# A nanobody interface with Ficolin-1-like

The target is Ficolin-1-like from the nasuta subgroup, possibly a single domain of it: MASFFLGLDKIHALTTEFSQELLVILEDFQGTEVFEKYERFAIADEDELYALNTLTPGSGTAGDSLIHNKFYNFSTYDRDNDASDKNCAEERKGAWWYKNCTRAQFTGIYNGTSSLGIYWSEFRNKTSLKKTIMMIRPRKISYIDDD

The starting binder is a nanobody, numbered sequentially along its chain: QVQLQESGGGLVAAGGSLRLSCAASGNTFNINAMGWYRQAPGKERELVASITTLGFTDYADSVKGRFTISRDNAKNTVYLAMASLKPEDTAVYYCAALKSDGIVIFASGDGVYNYWGQGTQVTVSS

Backbone model:
Amino acid sequence: MASFFLGLDKIHALTTEFSQELLVILEDFQGTEVFEKYERFAIADEDELYALNTLTPGSGTAGDSLIHNKFYNFSTYDRDNDASDKNCAEERKGAWWYKNCTRAQFTGIYNGTSSLGIYWSEFRNKTSLKKTIMMIRPRKISYIDDD
Amino acid sequence: QVQLQESGGGLVAAGGSLRLSCAASGNTFNINAMGWYRQAPGKERELVASITTLGFTDYADSVKGRFTISRDNAKNTVYLAMASLKPEDTAVYYCAALKSDGIVIFASGDGVYNYWGQGTQVTVSS
């Protein structure tokens, strides 16, 4: 299993420099691949706790499980910035834009059970996913790249 | 649109060292990460090491302290230095790359790499 995270400061810089589209690609363990595209995506800087402050409604085949976290701060196990009394990141074993807590996370336990896994509720509920990818590109020409 | 070519495999005695190379050619624009997988006979393919374009590395627990991944951006080449080799390191080693039209900001799970080399055999004799 592999993981990759570009880093919040770099994501903020890129999404501030140019307006970015976000493409989410998901695959379940049965080999079904789906996607969700957002025409605008950005996060705030560290002073604003990297909040998910720009997200247009999603479109695609996955359903939109990210929009529910719009405007919430990024939380980690040692920085509880979520909208609940408990530390969502610690409880869910991840790092994400938690509310109370989330309908999706890509930072959970690989093949974890229930809300501890890597999941996207509108696609397979909280069943763990085999693969998740998030990528951005500038909005000047609208391409869908799902290769 | 990108080709990956492994080299440097072979036979080596236990405790020995090898250095694998993976050269990327063709359209190498927007390679977000490269890595090494291995597959031993009768086993599933597993990630060994990965490196991003920013130089961040990750390793399987079984190889930490013995294997080192590095890259030469000028040559579009990634290396796997393998030291203190054990018979259980015997496998076909595959180079893999994650290439996209955009910038990958997050990826997790199995099968995130979309380009693969043909593999190079590493055999560690007991």

All structures and binding effects described here are predicted by computation, and none has been measured.

## The CDR3 backbone and its side chains

The CDR3 edit G109S is predicted to diminish binding. The binder's Gly109 forms a backbone hydrogen bond with target Ala2, whereas serine lies against target Lys131 instead. The neighboring Asp110 loses its hold on target Tyr110 and Lys130, a cost that new contacts elsewhere apparently do not repay. The starting design remains the parent.

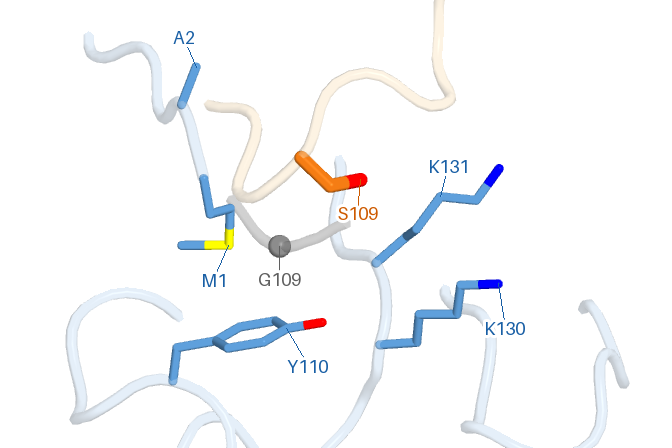
G109S near target Ala2, Tyr110, Lys130 and Lys131, with the old side chain gray, the new one orange and target residues blue. Each close-up shows one of several predicted models, with close polar atoms joined by dashes; some don't hold up in repeat predictions, and the text doesn't count them.

A107V, also in CDR3, is computed to be neutral. Valine keeps alanine's backbone bond to target Phe4 and its contact with Ile133, and adds side-chain contact with Ser3 and Phe4. The site seems to accept extra bulk without rewarding it, and the edit is not kept.

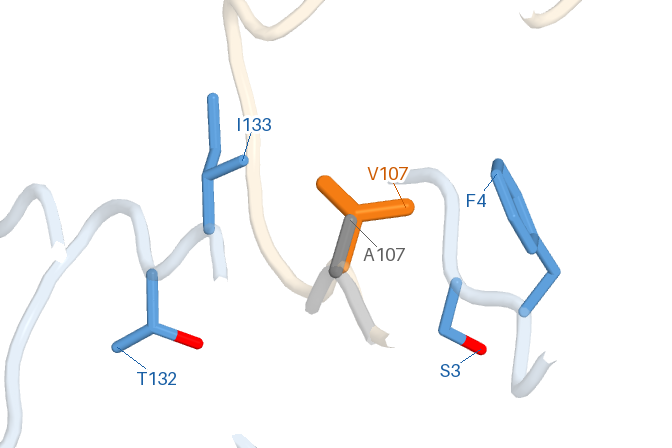
A107V beside target Ser3, Phe4 and Ile133.

The mutant combining I105N, A107I and S108W underperforms severely in silico, and yields no reliable model of the complex. In the parent, Ile105 sits among target Leu6, Ile11, Phe41, Met134 and Ile136. A polar amide would suit such greasy surroundings poorly, although the larger side chains at 107 and 108 may share the blame. All are discarded.

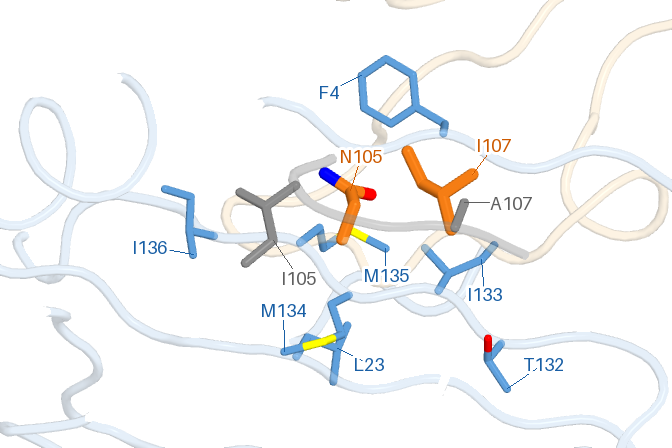
I105N and A107I laid onto the parent's pose, near target Phe4, Ile133, Met134 and Ile136.

With G109E, the nanobody is predicted to bind worse. Glutamate preserves the backbone bond to target Ala2, yet the binder's Asp110 again lets go of target Tyr110 and Lys130. That shared loss suggests that serine and glutamate both unsettle the adjoining loop, so glycine stays.

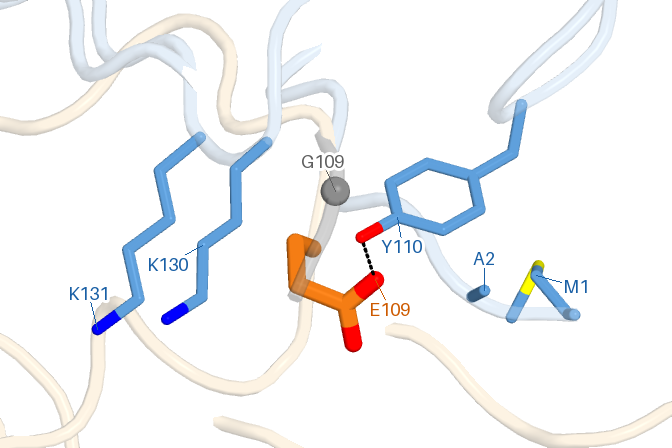
G109E near target Ala2, Tyr110 and Lys130.

Together, S100T, A107L and D110E leave predicted binding essentially unchanged. In CDR3, Thr100 meets target Met135 as serine does, and Leu107 adds side-chain contact with target Phe4. Glu110 keeps aspartate's contacts, including the backbone bond to target Lys130, and also reaches Met1. The interface is largely conserved, and the parent stands.

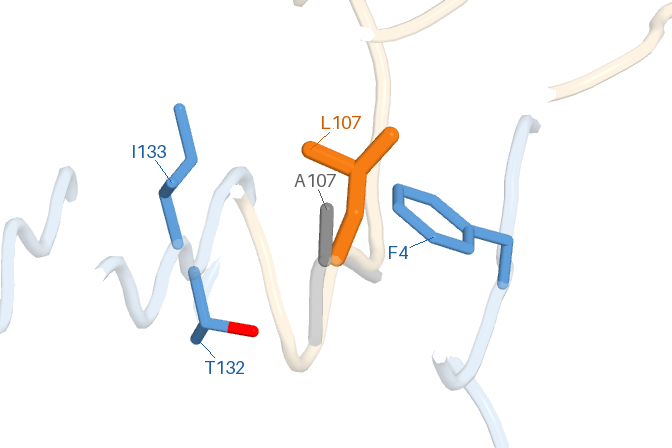
A107L beside target Phe4, Thr132 and Ile133.

## The hydrophobic center and its flanks

The CDR3 combination I103Y, V104I and F106V is computed to be strongly unfavorable and is dropped. No dependable pose emerges, so only the old contacts offer clues: Ile103 rests on target Leu14, Val104 on Phe4 and Ile133, and the binder's Phe106 on target Phe5, Phe106, Thr107 and Met134. All the replacements are hydrophobic, which suggests that shape matters here as well as greasiness.

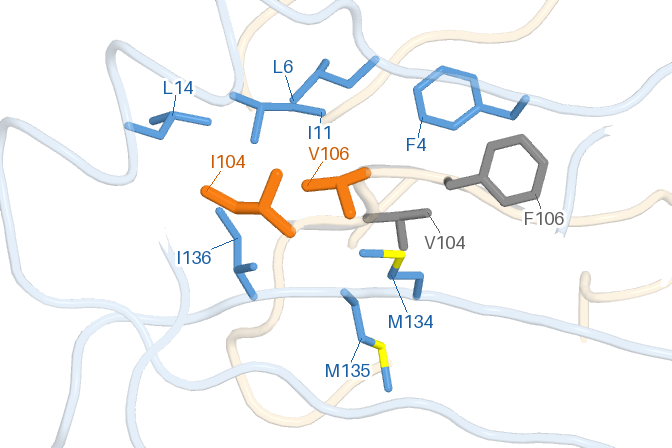
F106V and V104I, with target Phe4, Leu6, Ile11, Met134 and Ile136.

N114R is inferior by the score and is not retained. Asn114, late in CDR3, has no consistent partner on the target, but arginine brings a positive charge close to target Lys131. Repulsion is the likely cost, and a new contact between the binder's Phe56 and target Leu6 does not offset it.

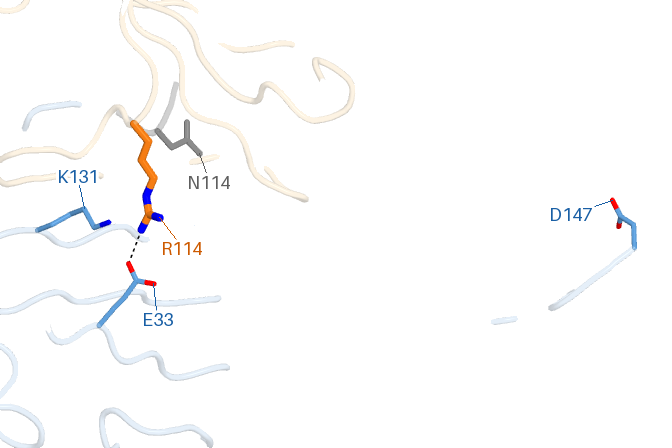
N114R with target Glu33, Lys131 and Asp147.

A mutant carrying L54I, I103T and F106I is predicted to bind far worse. Its placement on the target is too uncertain to interpret. The edits reshape the CDR2 residue that touches target Leu6, shrink the one against Leu14 and remove the binder's aromatic ring at 106. Their effects cannot be separated, and none is adopted.

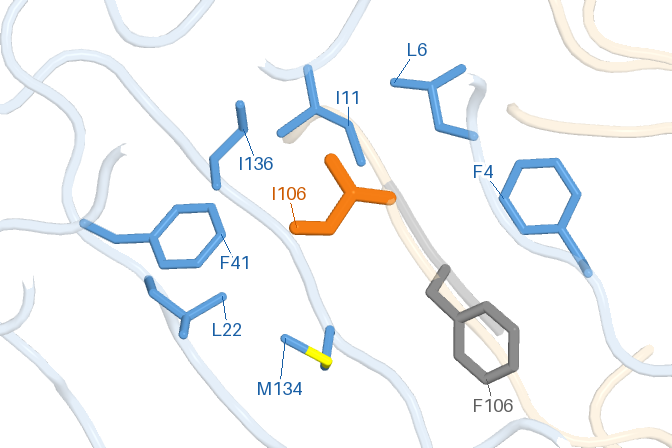
F106I, with target Phe4, Leu6, Ile11, Phe41 and Met134.

I103T, F106R and G109N together score about level with the parent, which is retained. Thr103 loses target Leu14 but keeps its backbone bond to Ile136. Arg106 still lies along target Phe106 and Thr107, perhaps because its long, flat-tipped side chain can partly stand in for a ring. Asn109 exchanges target Ala2 for Tyr110. The pose also shifts, bringing CDR2 onto target Gly7 and Ile11 while Phe4 contacts are lost, so gains may be masking losses.

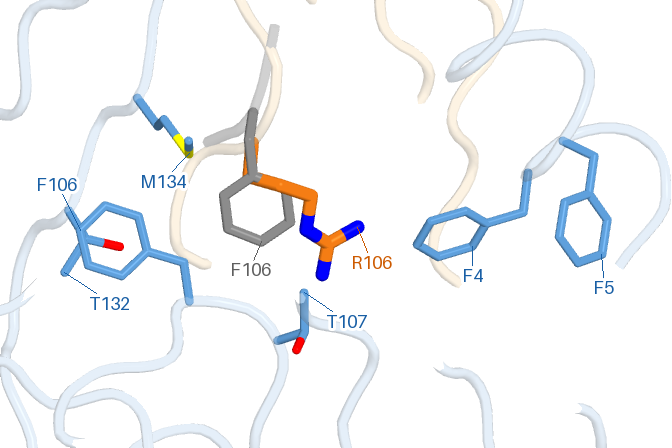
F106R near target Phe5, Phe106, Thr107 and Met134.

## Along the target strand from Lys130 to Arg137

On its own, S100T is predicted to boost binding, and this mutant becomes the parent. Both serine and threonine touch target Met135, so the contacts do not explain the gain. The added methyl group may fit the methionine more snugly or steady the loop, though no net benefit appeared when A107L and D110E accompanied it.

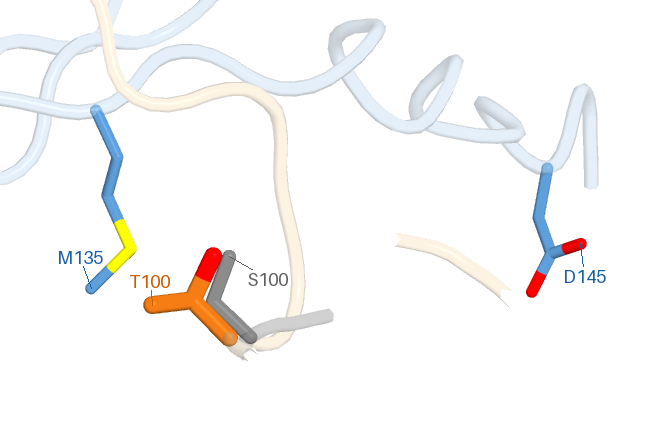
S100T with target Met135 and Asp145.

I105L makes no appreciable difference in silico and is set aside. Leucine gives up side-chain contact with target Leu6 but stays among Ile11, Phe41, Met134 and Ile136, with its backbone bonds to Leu6 and Met134 intact. This hydrophobic pocket appears to accept either isomer.

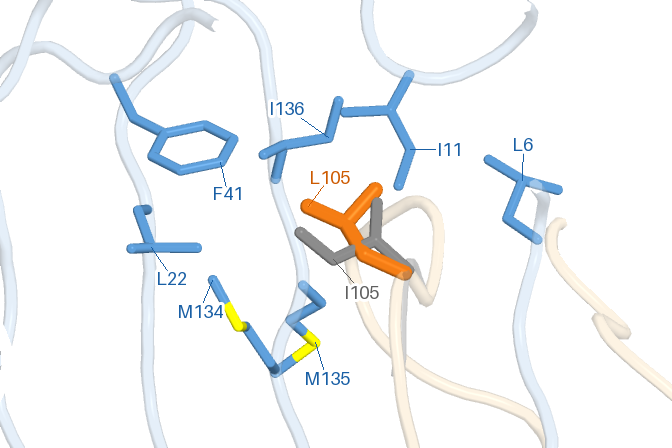
I105L among target Leu6, Ile11, Phe41, Met134 and Ile136.

The computed effect of S108V is likewise neutral. Valine keeps serine's backbone bond to target Thr132 and adds contact with Ser3 and Ile118. A nonpolar group is a reasonable neighbor for isoleucine, but it brings no clear advantage in this pose, and the parent keeps serine.

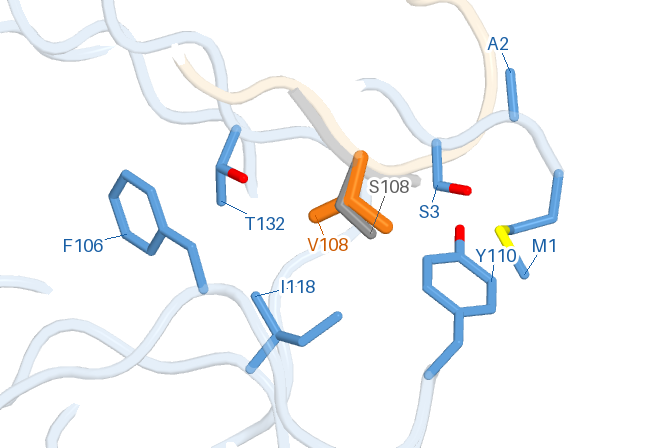
S108V near target Ser3, Ile118 and Thr132.

Combining D101P, I103V and V112I neither boosts nor diminishes predicted binding. Position 101 only grazes the target, whether as aspartate or proline. Val103 falls short of target Leu14 but retains the backbone bond to Ile136, while Ile112 keeps target Lys131 and picks up Ala2 as the binder's Tyr113 loses it. These small trades are not carried forward.

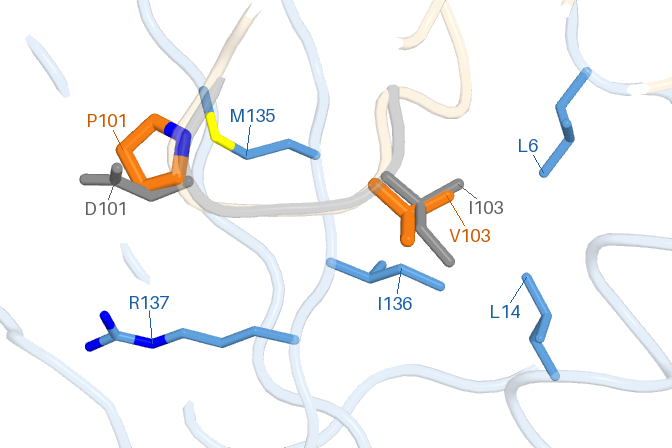
I103V and D101P near target Leu14, Met135, Ile136 and Arg137.

## The CDR loops between strand and helices

The mutant with D58N, S108V and D110E performs much like the parent in silico and does not replace it. Position 58 in CDR2 makes no lasting target contact with either side chain. Val108 again reaches target Ile118, and Glu110 loses target Tyr110 while keeping the backbone bond to Lys130, which may be the more important interaction.

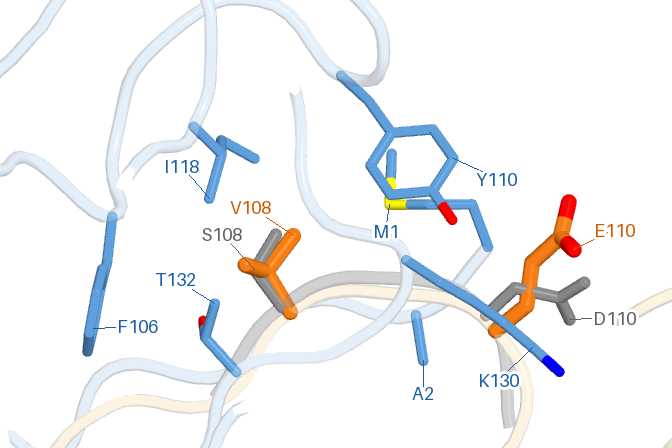
S108V and D110E near target Tyr110, Ile118, Lys130 and Thr132.

V104I, I105L and G111S are jointly predicted to diminish binding sharply, and are rejected. Ile104 keeps target Phe4 but loses Ile133, Leu105 behaves as it does alone, and Ser111, like glycine, only brushes target Lys131. The binder's Asp110 detaches from target Lys130, as in the G109S and G109E mutants. Since I105L alone is neutral, suspicion falls on the other edits or on the combination.

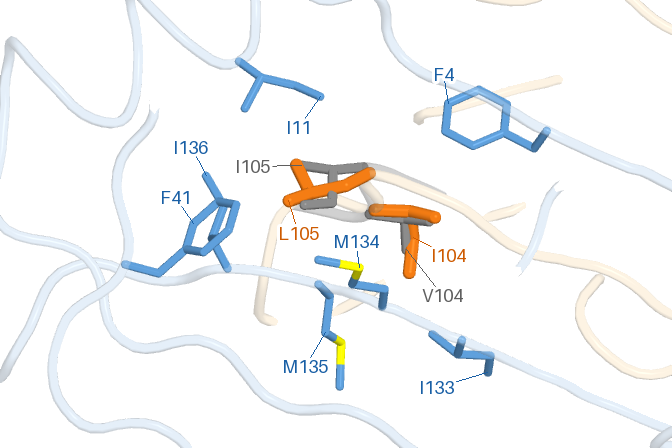
I105L and V104I among target Phe4, Ile11, Phe41, Ile133 and Met134.

The combination I105L, A107P and S108V outperforms the parent in silico by a wide margin and replaces it. Proline has no backbone NH to donate, and position 107 loses its bond to target Phe4, now only skimming Thr132. Leu105 releases target Leu6 but stays in its pocket, and Val108 nestles against target Phe106, Tyr110 and Ile118.

The pose shifts as well. In CDR2, Leu54 gains target Ile11 and Phe56 gains Phe4 and Gly7, while the binder's Ala33 and Thr52 leave Phe4 and Thr100 leaves Met135. I105L and S108V are each neutral alone, so proline may enable a rearrangement that suits them, but it is never tested by itself.

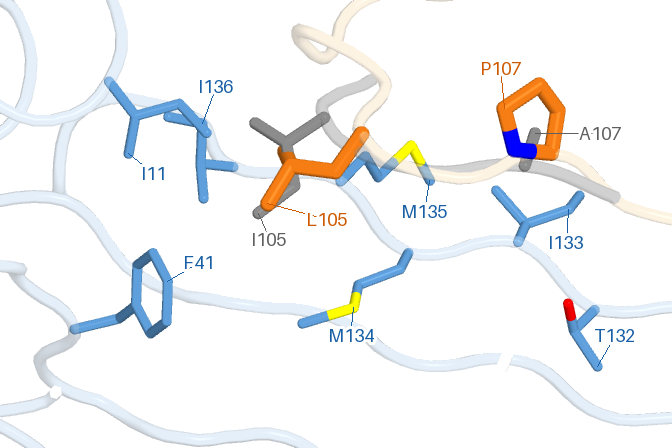
I105L and A107P near target Ile11, Phe41, Thr132, Met134 and Ile136.

## What the target asks of a binder

The best design carries S100T, I105L, A107P and S108V, and is predicted, with a confidently modelled interface, to bind far better than the starting nanobody: QVQLQESGGGLVAAGGSLRLSCAASGNTFNINAMGWYRQAPGKERELVASITTLGFTDYADSVKGRFTISRDNAKNTVYLAMASLKPEDTAVYYCAALKTDGIVLFPVGDGVYNYWGQGTQVTVSS

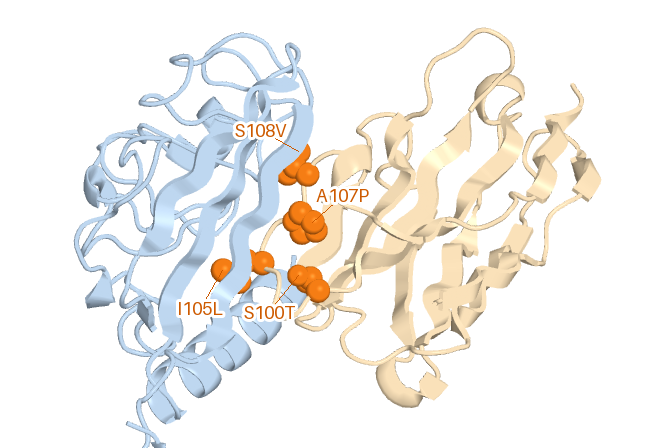
The whole final complex, with the target pale blue, the binder pale orange and side chains that differ from the start as orange spheres.

The predictions favor a CDR3 that runs along a target strand, with the backbones of Ile103, Leu105 and Val108 bonded to target Ile136, Met134 and Thr132, respectively. Hydrophobic side chains complete the fit. Position 105 suits leucine or isoleucine, set against target Ile11, Phe41, Met134 and Ile136. The binder's Phe106 lies among target Phe74, Trp96 and Trp97, and Val108 covers Phe106, Tyr110 and Ile118 in the target's loops, a placement seen alongside Pro107. In CDR2, Leu54 and Phe56 supply nonpolar cover for the helical surface around target Ile11.

Positions 103 and 112 appear to tolerate modest changes. Threonine is favored at 100 in the original pose, though its contact disappears in the final one.

The predictions disfavor arginine at 114, near target Lys131, and serine or glutamate at 109, both of which part the binder's Asp110 from target Lys130. Asparagine at 105, isoleucine at 104 and valine or isoleucine at 106 also warrant caution, although they appear only in unfavorable combinations and are never isolated.